Scientist: The target is a nuclear transport factor 2 family protein: MEAQQLVHKIATTEETKSYLMLVLDAFQNMDYHKLNDLLDEEAYYEDMKKTAFIYKQMQIFKELRKKEDTYLNLSTNICTGCLCNDPQPVFVFTGNNSGLKYAIIIEFTEGEITDIYRCSEQSDWLDGMMPF

The starting binder is a nanobody, numbered sequentially rather than by an antibody scheme: QVQLQESGGGLVQAGGSLRLTCALSERTSSIFQLGWFRQPPGKEREFVASLFWLSGTTHYTDSVKGRFTISRDNAENTLYLQMNSLKTEDTAVYYCAAKDLFAAFSGEESVYWGQGTQVTVSS

This is the structural model for those sequences.
Amino acid sequence: MEAQQLVHKIATTEETKSYLMLVLDAFQNMDYHKLNDLLDEEAYYEDMKKTAFIYKQMQIFKELRKKEDTYLNLSTNICTGCLCNDPQPVFVFTGNNSGLKYAIIIEFTEGEITDIYRCSEQSDWLDGMMPF
Amino acid sequence: QVQLQESGGGLVQAGGSLRLTCALSERTSSIFQLGWFRQPPGKEREFVASLFWLSGTTHYTDSVKGRFTISRDNAENTLYLQMNSLKTEDTAVYYCAAKDLFAAFSGEESVYWGQGTQVTVSS
Repeated sequence: MEAQQLVHKIATTEETKSYLMLVLDAFQNMDYHKLNDLLDEEAYYEDMKKTAFIYKQMQIFKELRKKEDTYLNLSTNICTGCLCNDPQPVFVFTGNNSGLKYAIIIEFTEGEITDIYRCSEQSDWLDGMMPF
Repeated sequence: QVQLQESGGGLVQAGGSLRLTCALSERTSSIFQLGWFRQPPGKEREFVASLFWLSGTTHYTDSVKGRFTISRDNAENTLYLQMNSLKTEDTAVYYCAAKDLFAAFSGEESVYWGQGTQVTVSS
């Protein structure tokens, strides 16, 4: 029942769903160049500028590739540990060889992505997730 | 809810070819991944091939690389598995699968499965 209420927190038009799926596909392929092309140049993610955010994703993908992952399997879930009484839809990427999980939450406002951040509850520890 | 129906299975001699077809009952805007799995006699279902919906990126289990090709047509409602150079080890029930992006958020199954089609490769 509560799961159906969460659909409103993500892309709902055909155009925004297509954009979301392109972003998710870039994560599945561990393609940080594609992420850089898709994300807004002036935006902030996890309180950092896009360039710093992309560099962090590159390091996370590098650690996954060190575990011999060549792509990430995507599943969806609900994250409750980050917000009291305000569950969030979460996208869980699982390394195809390692089984390591990297889970993210994508926030939308008026059809645009306004944040992408790690769900620590459903993510495994990866060296690239630490700030420099 | 998407329903999946496989066809194109049958009996074929080793070295032969078959093309499996998976018809989706309707296109949902939130299917993001399609795949083929197989269940050999007396064994668990195993991954064969997958296709990411938007990028078209494909992945194959090692034993089928270079022999099998996963694809979809421009109508967006049909998935194919072209199987060439078939071996007796390819004998299995073949299943197509589709992953829905939003199903878990609405309390539904996130992976839809077809009923399966038998492929038998004789020597």

Where does it sit?

Colleague: The complexes are models, so every structure and outcome is computed, not measured. In CDR3, binder L101, F102 and F105 cover a hydrophobic patch including target I10, L20, L24 and F91. CDR2 lies along the target helix bearing M21, L22, D25 and N29, while CDR1 reaches target E14, K17 and L74.

Scientist: Should I prioritize S55→I + L101→I when choosing which binders to make?

Colleague: No, predicted binding falls sharply, so the starting design remains the current lead. Binder S55 hydrogen-bonds to target D25, and L101 nestles against target L20, L24 and F91. Isoleucine lacks serine's hydroxyl and branches earlier than leucine. Either could matter, but the mutant cannot be placed reliably.

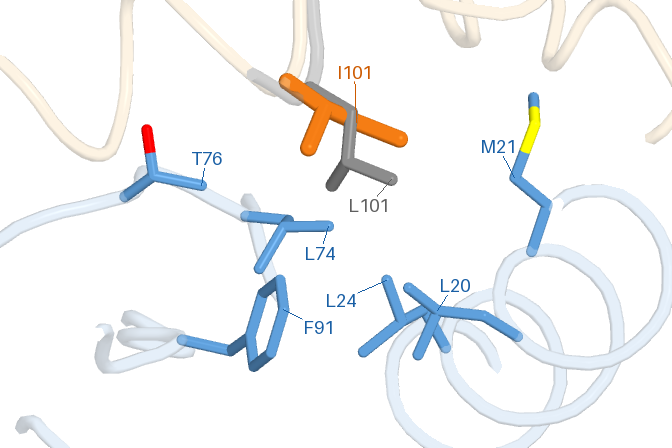
L101→I overlaid on the earlier pose near target L20, L24 and F91, with the old side chain gray, the new orange and target residues blue. Each close-up shows one of several predicted models, with close polar atoms joined by dashes; only those that persist from model to model count as bonds in the text.

Scientist: Is K99→F + S106→L a stronger or weaker binder than the current lead?

Colleague: Weaker, by prediction, so it is dropped. In CDR3, K99 hydrogen-bonds to the backbone of target L74, which phenylalanine's side chain cannot do, and S106 grazes target A3. The mutant's position is uncertain, and neither replacement can be singled out.

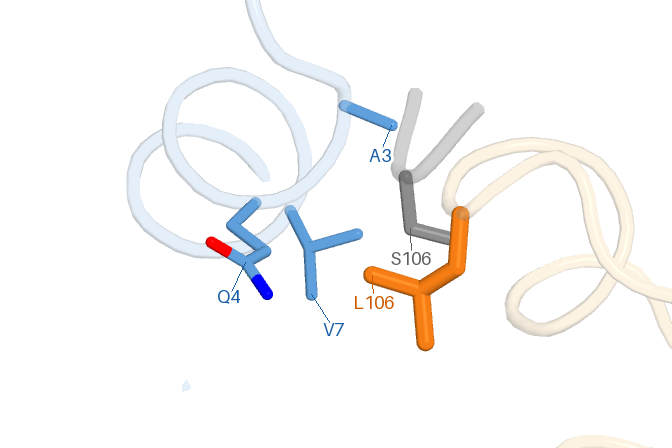
S106→L with target A3, Q4 and V7.

Scientist: Might T28→S + A104→G + S110→Y make it a weaker binder?

Colleague: It is predicted to be stronger, in fact, and becomes the current lead. Of these CDR1 and CDR3 residues, only A104 brushes the target, at T76, and none keeps a steady contact afterward. Elsewhere, binder L54 gains target D25, F102 gains target V7, and F105 loses target F91. The loops may settle differently, but the contacts give no clear explanation.

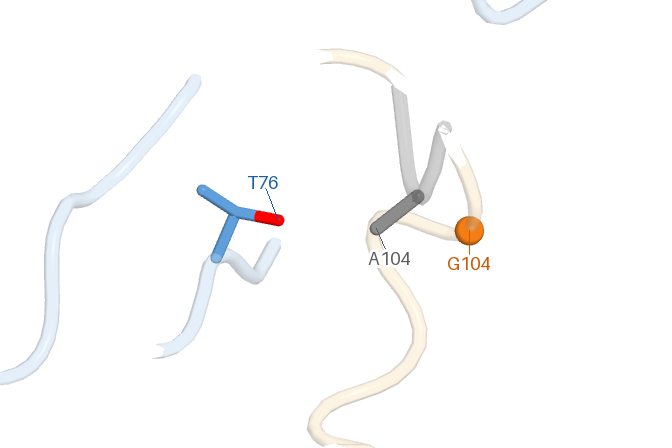
A104→G with target T76.

Scientist: Would L54→H + L101→V hurt the binder's grip?

Colleague: Yes, modelled binding weakens greatly, and the current lead stays. Binder L54 rests against target M21, L22 and D25, and L101 against target L20, L24 and F91. No dependable arrangement emerges for the mutant. Histidine is more polar and valine shorter, so both plausibly erode hydrophobic packing.

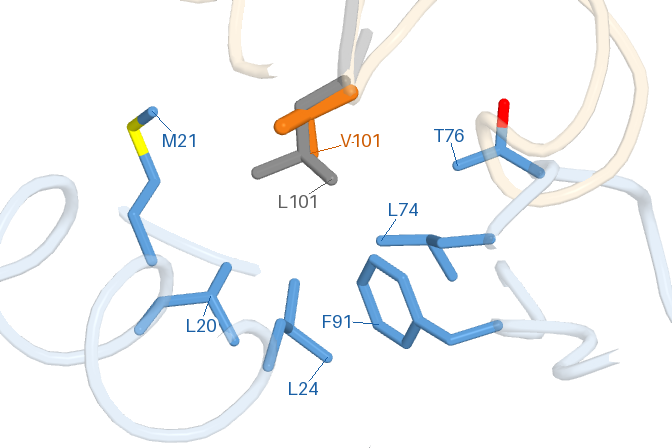
L101→V overlaid on the earlier pose near target L20, L24 and F91.

Scientist: Would it bind better or worse after F105→S + E108→Q?

Colleague: Better, the prediction says, and both CDR3 replacements carry forward. The F105 ring lies against target T76, N77 and P89, whereas serine only skims target E2 and Q4. Binder position 108 gives up a faint contact with target S75. Meanwhile, binder S106 gains hydrogen bonds to target E2, and L101 reaches target V7, suggesting that a shifted loop repays the loss of the ring.

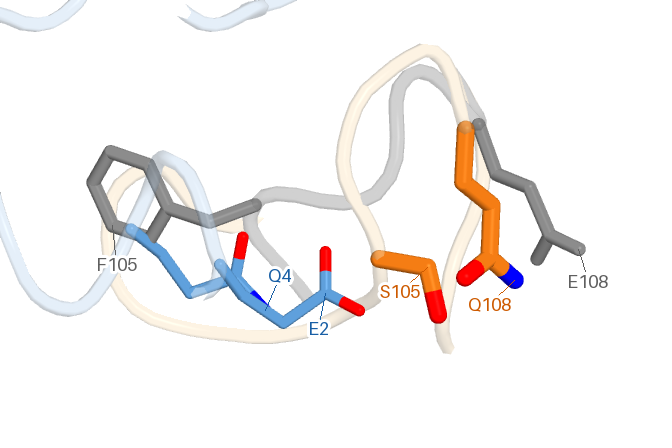
F105→S + E108→Q near target E2 and Q4, with the old binder overlaid on the new pose.

Scientist: Say what S55→T + G104→L + S106→G does to the interaction.

Colleague: It loosens the computed interaction severely and is set aside. Binder S55 hydrogen-bonds to target D25 and N29, the G104 backbone to target Q4, and S106 to target E2 and A3. Leucine might crowd the loop, glycine removes a hydroxyl, and threonine adds a branch, but there is no trustworthy mutant structure to distinguish these effects.

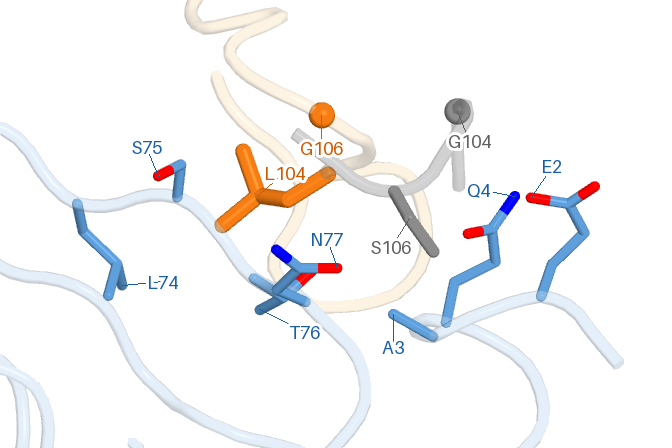
G104→L + S106→G with target E2, A3, Q4 and T76.

Scientist: Should I prioritize F52→L + G107→M?

Colleague: No, expected binding drops steeply, so keep the current lead. In CDR2, F52 spans target Q28, N29 and Y71, while the smaller leucine retains only Q28. In CDR3, the backbone hydrogen bond from G107 to target T76 disappears, perhaps because methionine disfavors a shape glycine allows. Binder F102 gains target A11, but F32 loses target Q28 and S106 loses target E2.

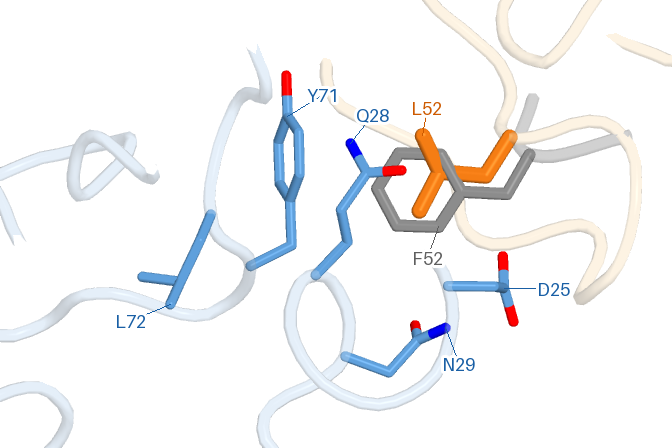
F52→L with target Q28, N29 and Y71.

Scientist: Is S30→N + K99→F stronger or weaker than the current lead?

Colleague: Stronger in the model, and it takes over. In CDR1, the longer asparagine turns a glancing contact with target K17 into a hydrogen bond. Binder K99 by now only grazes target N73 and L74, and phenylalanine gives that leucine a hydrophobic partner. Binder F32 gains target M21 and L24, while F52 leaves target Q28, N29 and Y71 for M21. K99→F fares worse in its earlier pairing, so the accompanying replacement or the background apparently matters.

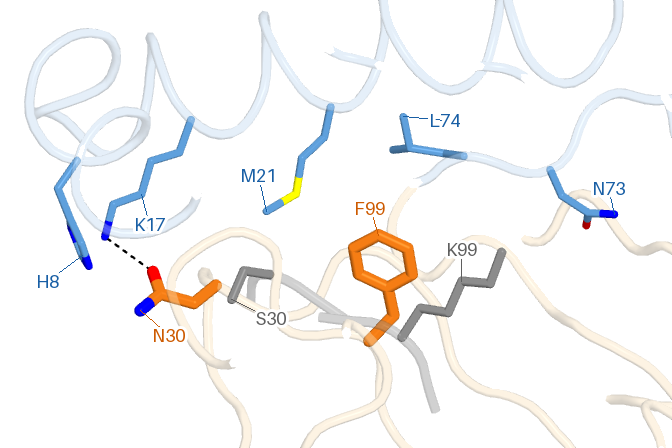
S30→N + K99→F with target K17, M21, N73 and L74.

Scientist: Can you tell me whether F32→L + F102→Y makes a weaker binder?

Colleague: Yes, it is predicted to be weaker and is not kept. In CDR1, F32 bridges target M21, L24, Q28 and L74, but leucine reaches only M21. Binder Y102 keeps the ring's contacts with target V7, H8 and K17, trading packing against A11 for a hydrogen bond to its backbone. Binder S55 and S106 gain hydrogen bonds too, while F52 loses target L22. Lost packing may outweigh the polar gains.

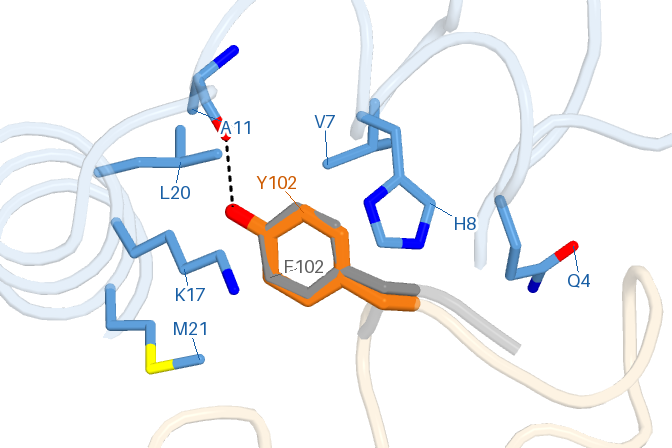
F102→Y with target V7, H8, A11 and K17.

Scientist: Would I31→H + A103→V hurt its grip?

Colleague: Yes, predicted binding is much weaker, so the current lead holds. Binder I31 only brushes target M21, as A103 does target Q4, and the mutant finds no convincing placement. Such light contacts do not explain so large a loss.

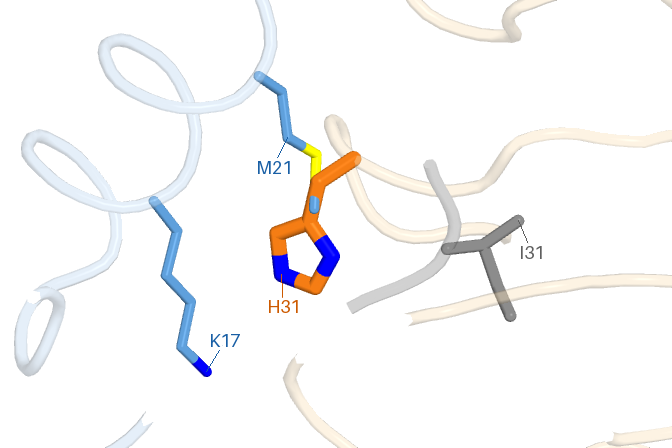
I31→H overlaid on the earlier pose near target K17 and M21.

Scientist: Would it bind better or worse after F52→R + F102→I + E109→S?

Colleague: Far worse, as modelled, and nothing carries forward. Binder F52 covers target M21, L22 and D25, F102 lies among target V7, H8, A11 and K17, and E109 meets target S75 and hydrogen-bonds to T76. The mutant's geometry is unresolved. Charge beside hydrophobic residues, loss of the rings and serine's shorter reach could each contribute.

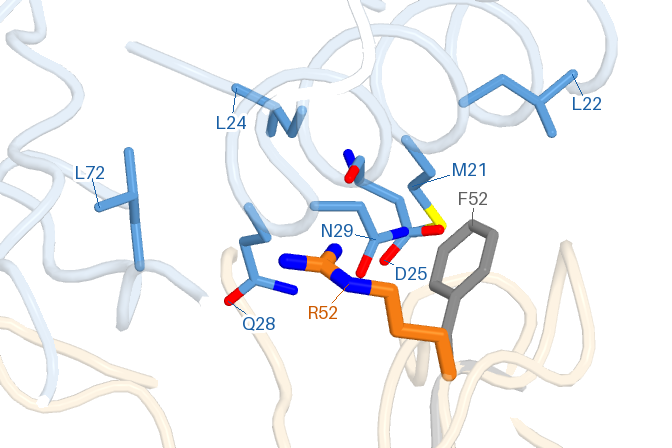
F52→R overlaid on the earlier pose near target M21, L22 and D25.

Scientist: What does Q33→D + T57→Y do to the interaction?

Colleague: It loosens the predicted interaction greatly, leaving the current lead in place. In CDR1, Q33 hydrogen-bonds to target Q28, and in CDR2, T57 skims target D25 and N29. Aspartate is shorter and negatively charged, and tyrosine may be too bulky, though the new contacts cannot be established.

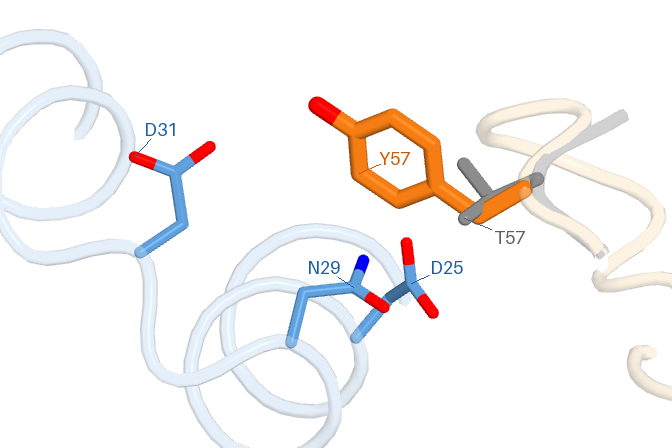
T57→Y overlaid on the earlier pose near target D25, N29 and D31.

Scientist: Is Q33→L + L54→F + S55→R worth prioritizing?

Colleague: No, pass over it; computed binding falls a long way. Leucine cannot keep binder Q33's hydrogen bond to target Q28. Binder L54 fits against target S18, M21 and L22, with S55 just reaching target D25, so larger residues might crowd that helix. No reliable complex is available to check this.

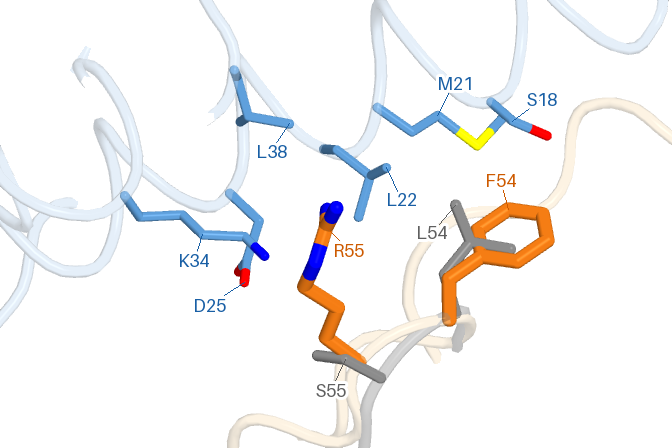
L54→F + S55→R overlaid on the earlier pose near target S18, M21, L22 and D25.

Scientist: Is I31→E + F102→P stronger or weaker?

Colleague: Much weaker by prediction, and it is discarded. Glutamate puts a charge near target M21. Proline removes the ring lying against target V7, H8, A11 and K17 and constrains the CDR3 backbone. Both are plausible causes, although where the mutant sits is unclear.

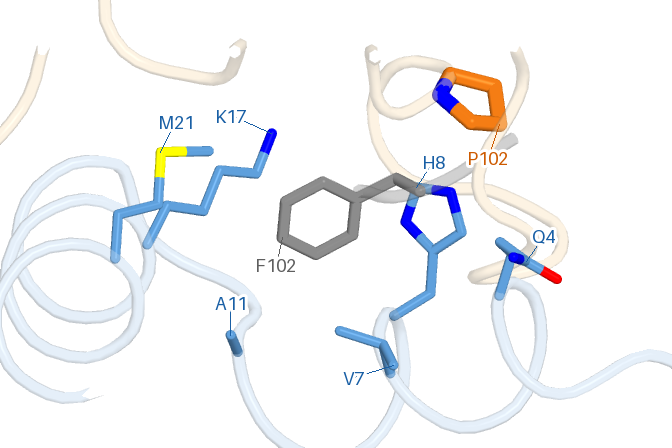
F102→P overlaid on the earlier pose near target V7, H8, A11 and K17.

Scientist: I wonder whether F32→L + S106→E makes it a weaker binder.

Colleague: Yes, it is expected to be far weaker, so the current lead stands. Binder L32 again keeps only target M21. Binder S106's hydrogen bond to the target T76 backbone gives way to glancing glutamate contacts around target Q4 and N77. In CDR2, F52 trades target M21 and L22 for Q28 and N29, L54 loses target S18, and S55 bonds to target D25. The repeated loss of packing implicates F32→L, though no mutant isolates it.

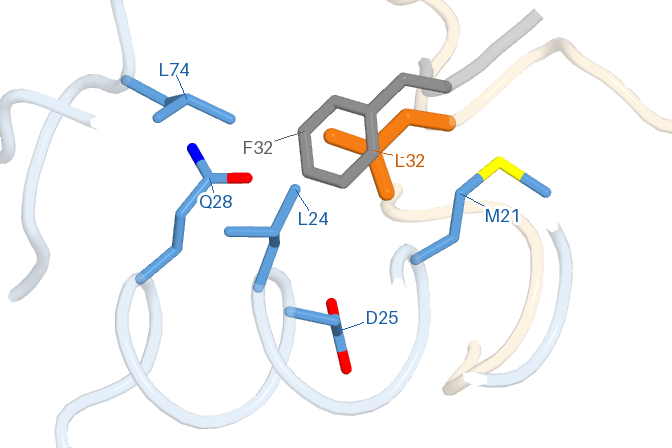
F32→L with target M21, L24, Q28 and L74.

Scientist: Which design comes out best overall?

Colleague: The one carrying T28→S + S30→N + K99→F + A104→G + F105→S + E108→Q + S110→Y: QVQLQESGGGLVQAGGSLRLTCALSERSSNIFQLGWFRQPPGKEREFVASLFWLSGTTHYTDSVKGRFTISRDNAENTLYLQMNSLKTEDTAVYYCAAFDLFAGSSGQEYVYWGQGTQVTVSS

It is predicted to bind far better than the start, with a confidently modelled interface.

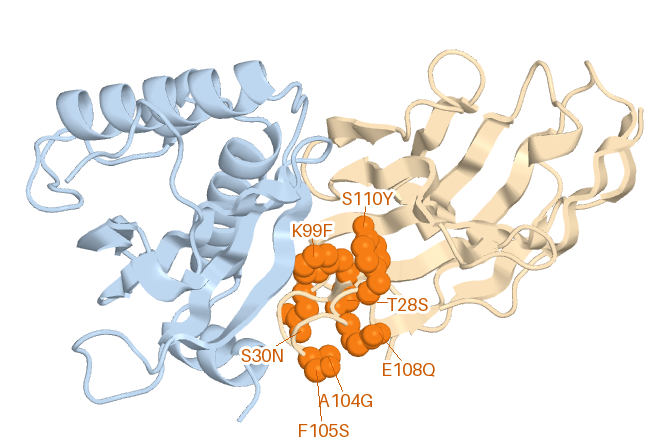
The whole final complex, with the target pale blue, the binder pale orange and side chains that differ from the start as orange spheres.

Scientist: What does this target want from a binder?

Colleague: The predictions favor a closely fitted hydrophobic center. Binder F32, F52, L54 and L101 surround target M21, F102 lies by target V7 and A11, and F99 meets target L74. Around them, the models favor polar side chains that reach hydrogen-bond partners: binder S29, N30, Q33 and H59 pair with target E14, K17, Q28 and N29 respectively, and binder S106 and E109 with target T76. Binder positions 104 and 105 can be small.

The predictions disfavor mutants that remove the rings at binder 32, 52 or 102, reshape the leucines at 54 or 101, replace Q33, or add bulk at 104, 106 or 107. Those replacements all come in combinations, so each caution is an inference.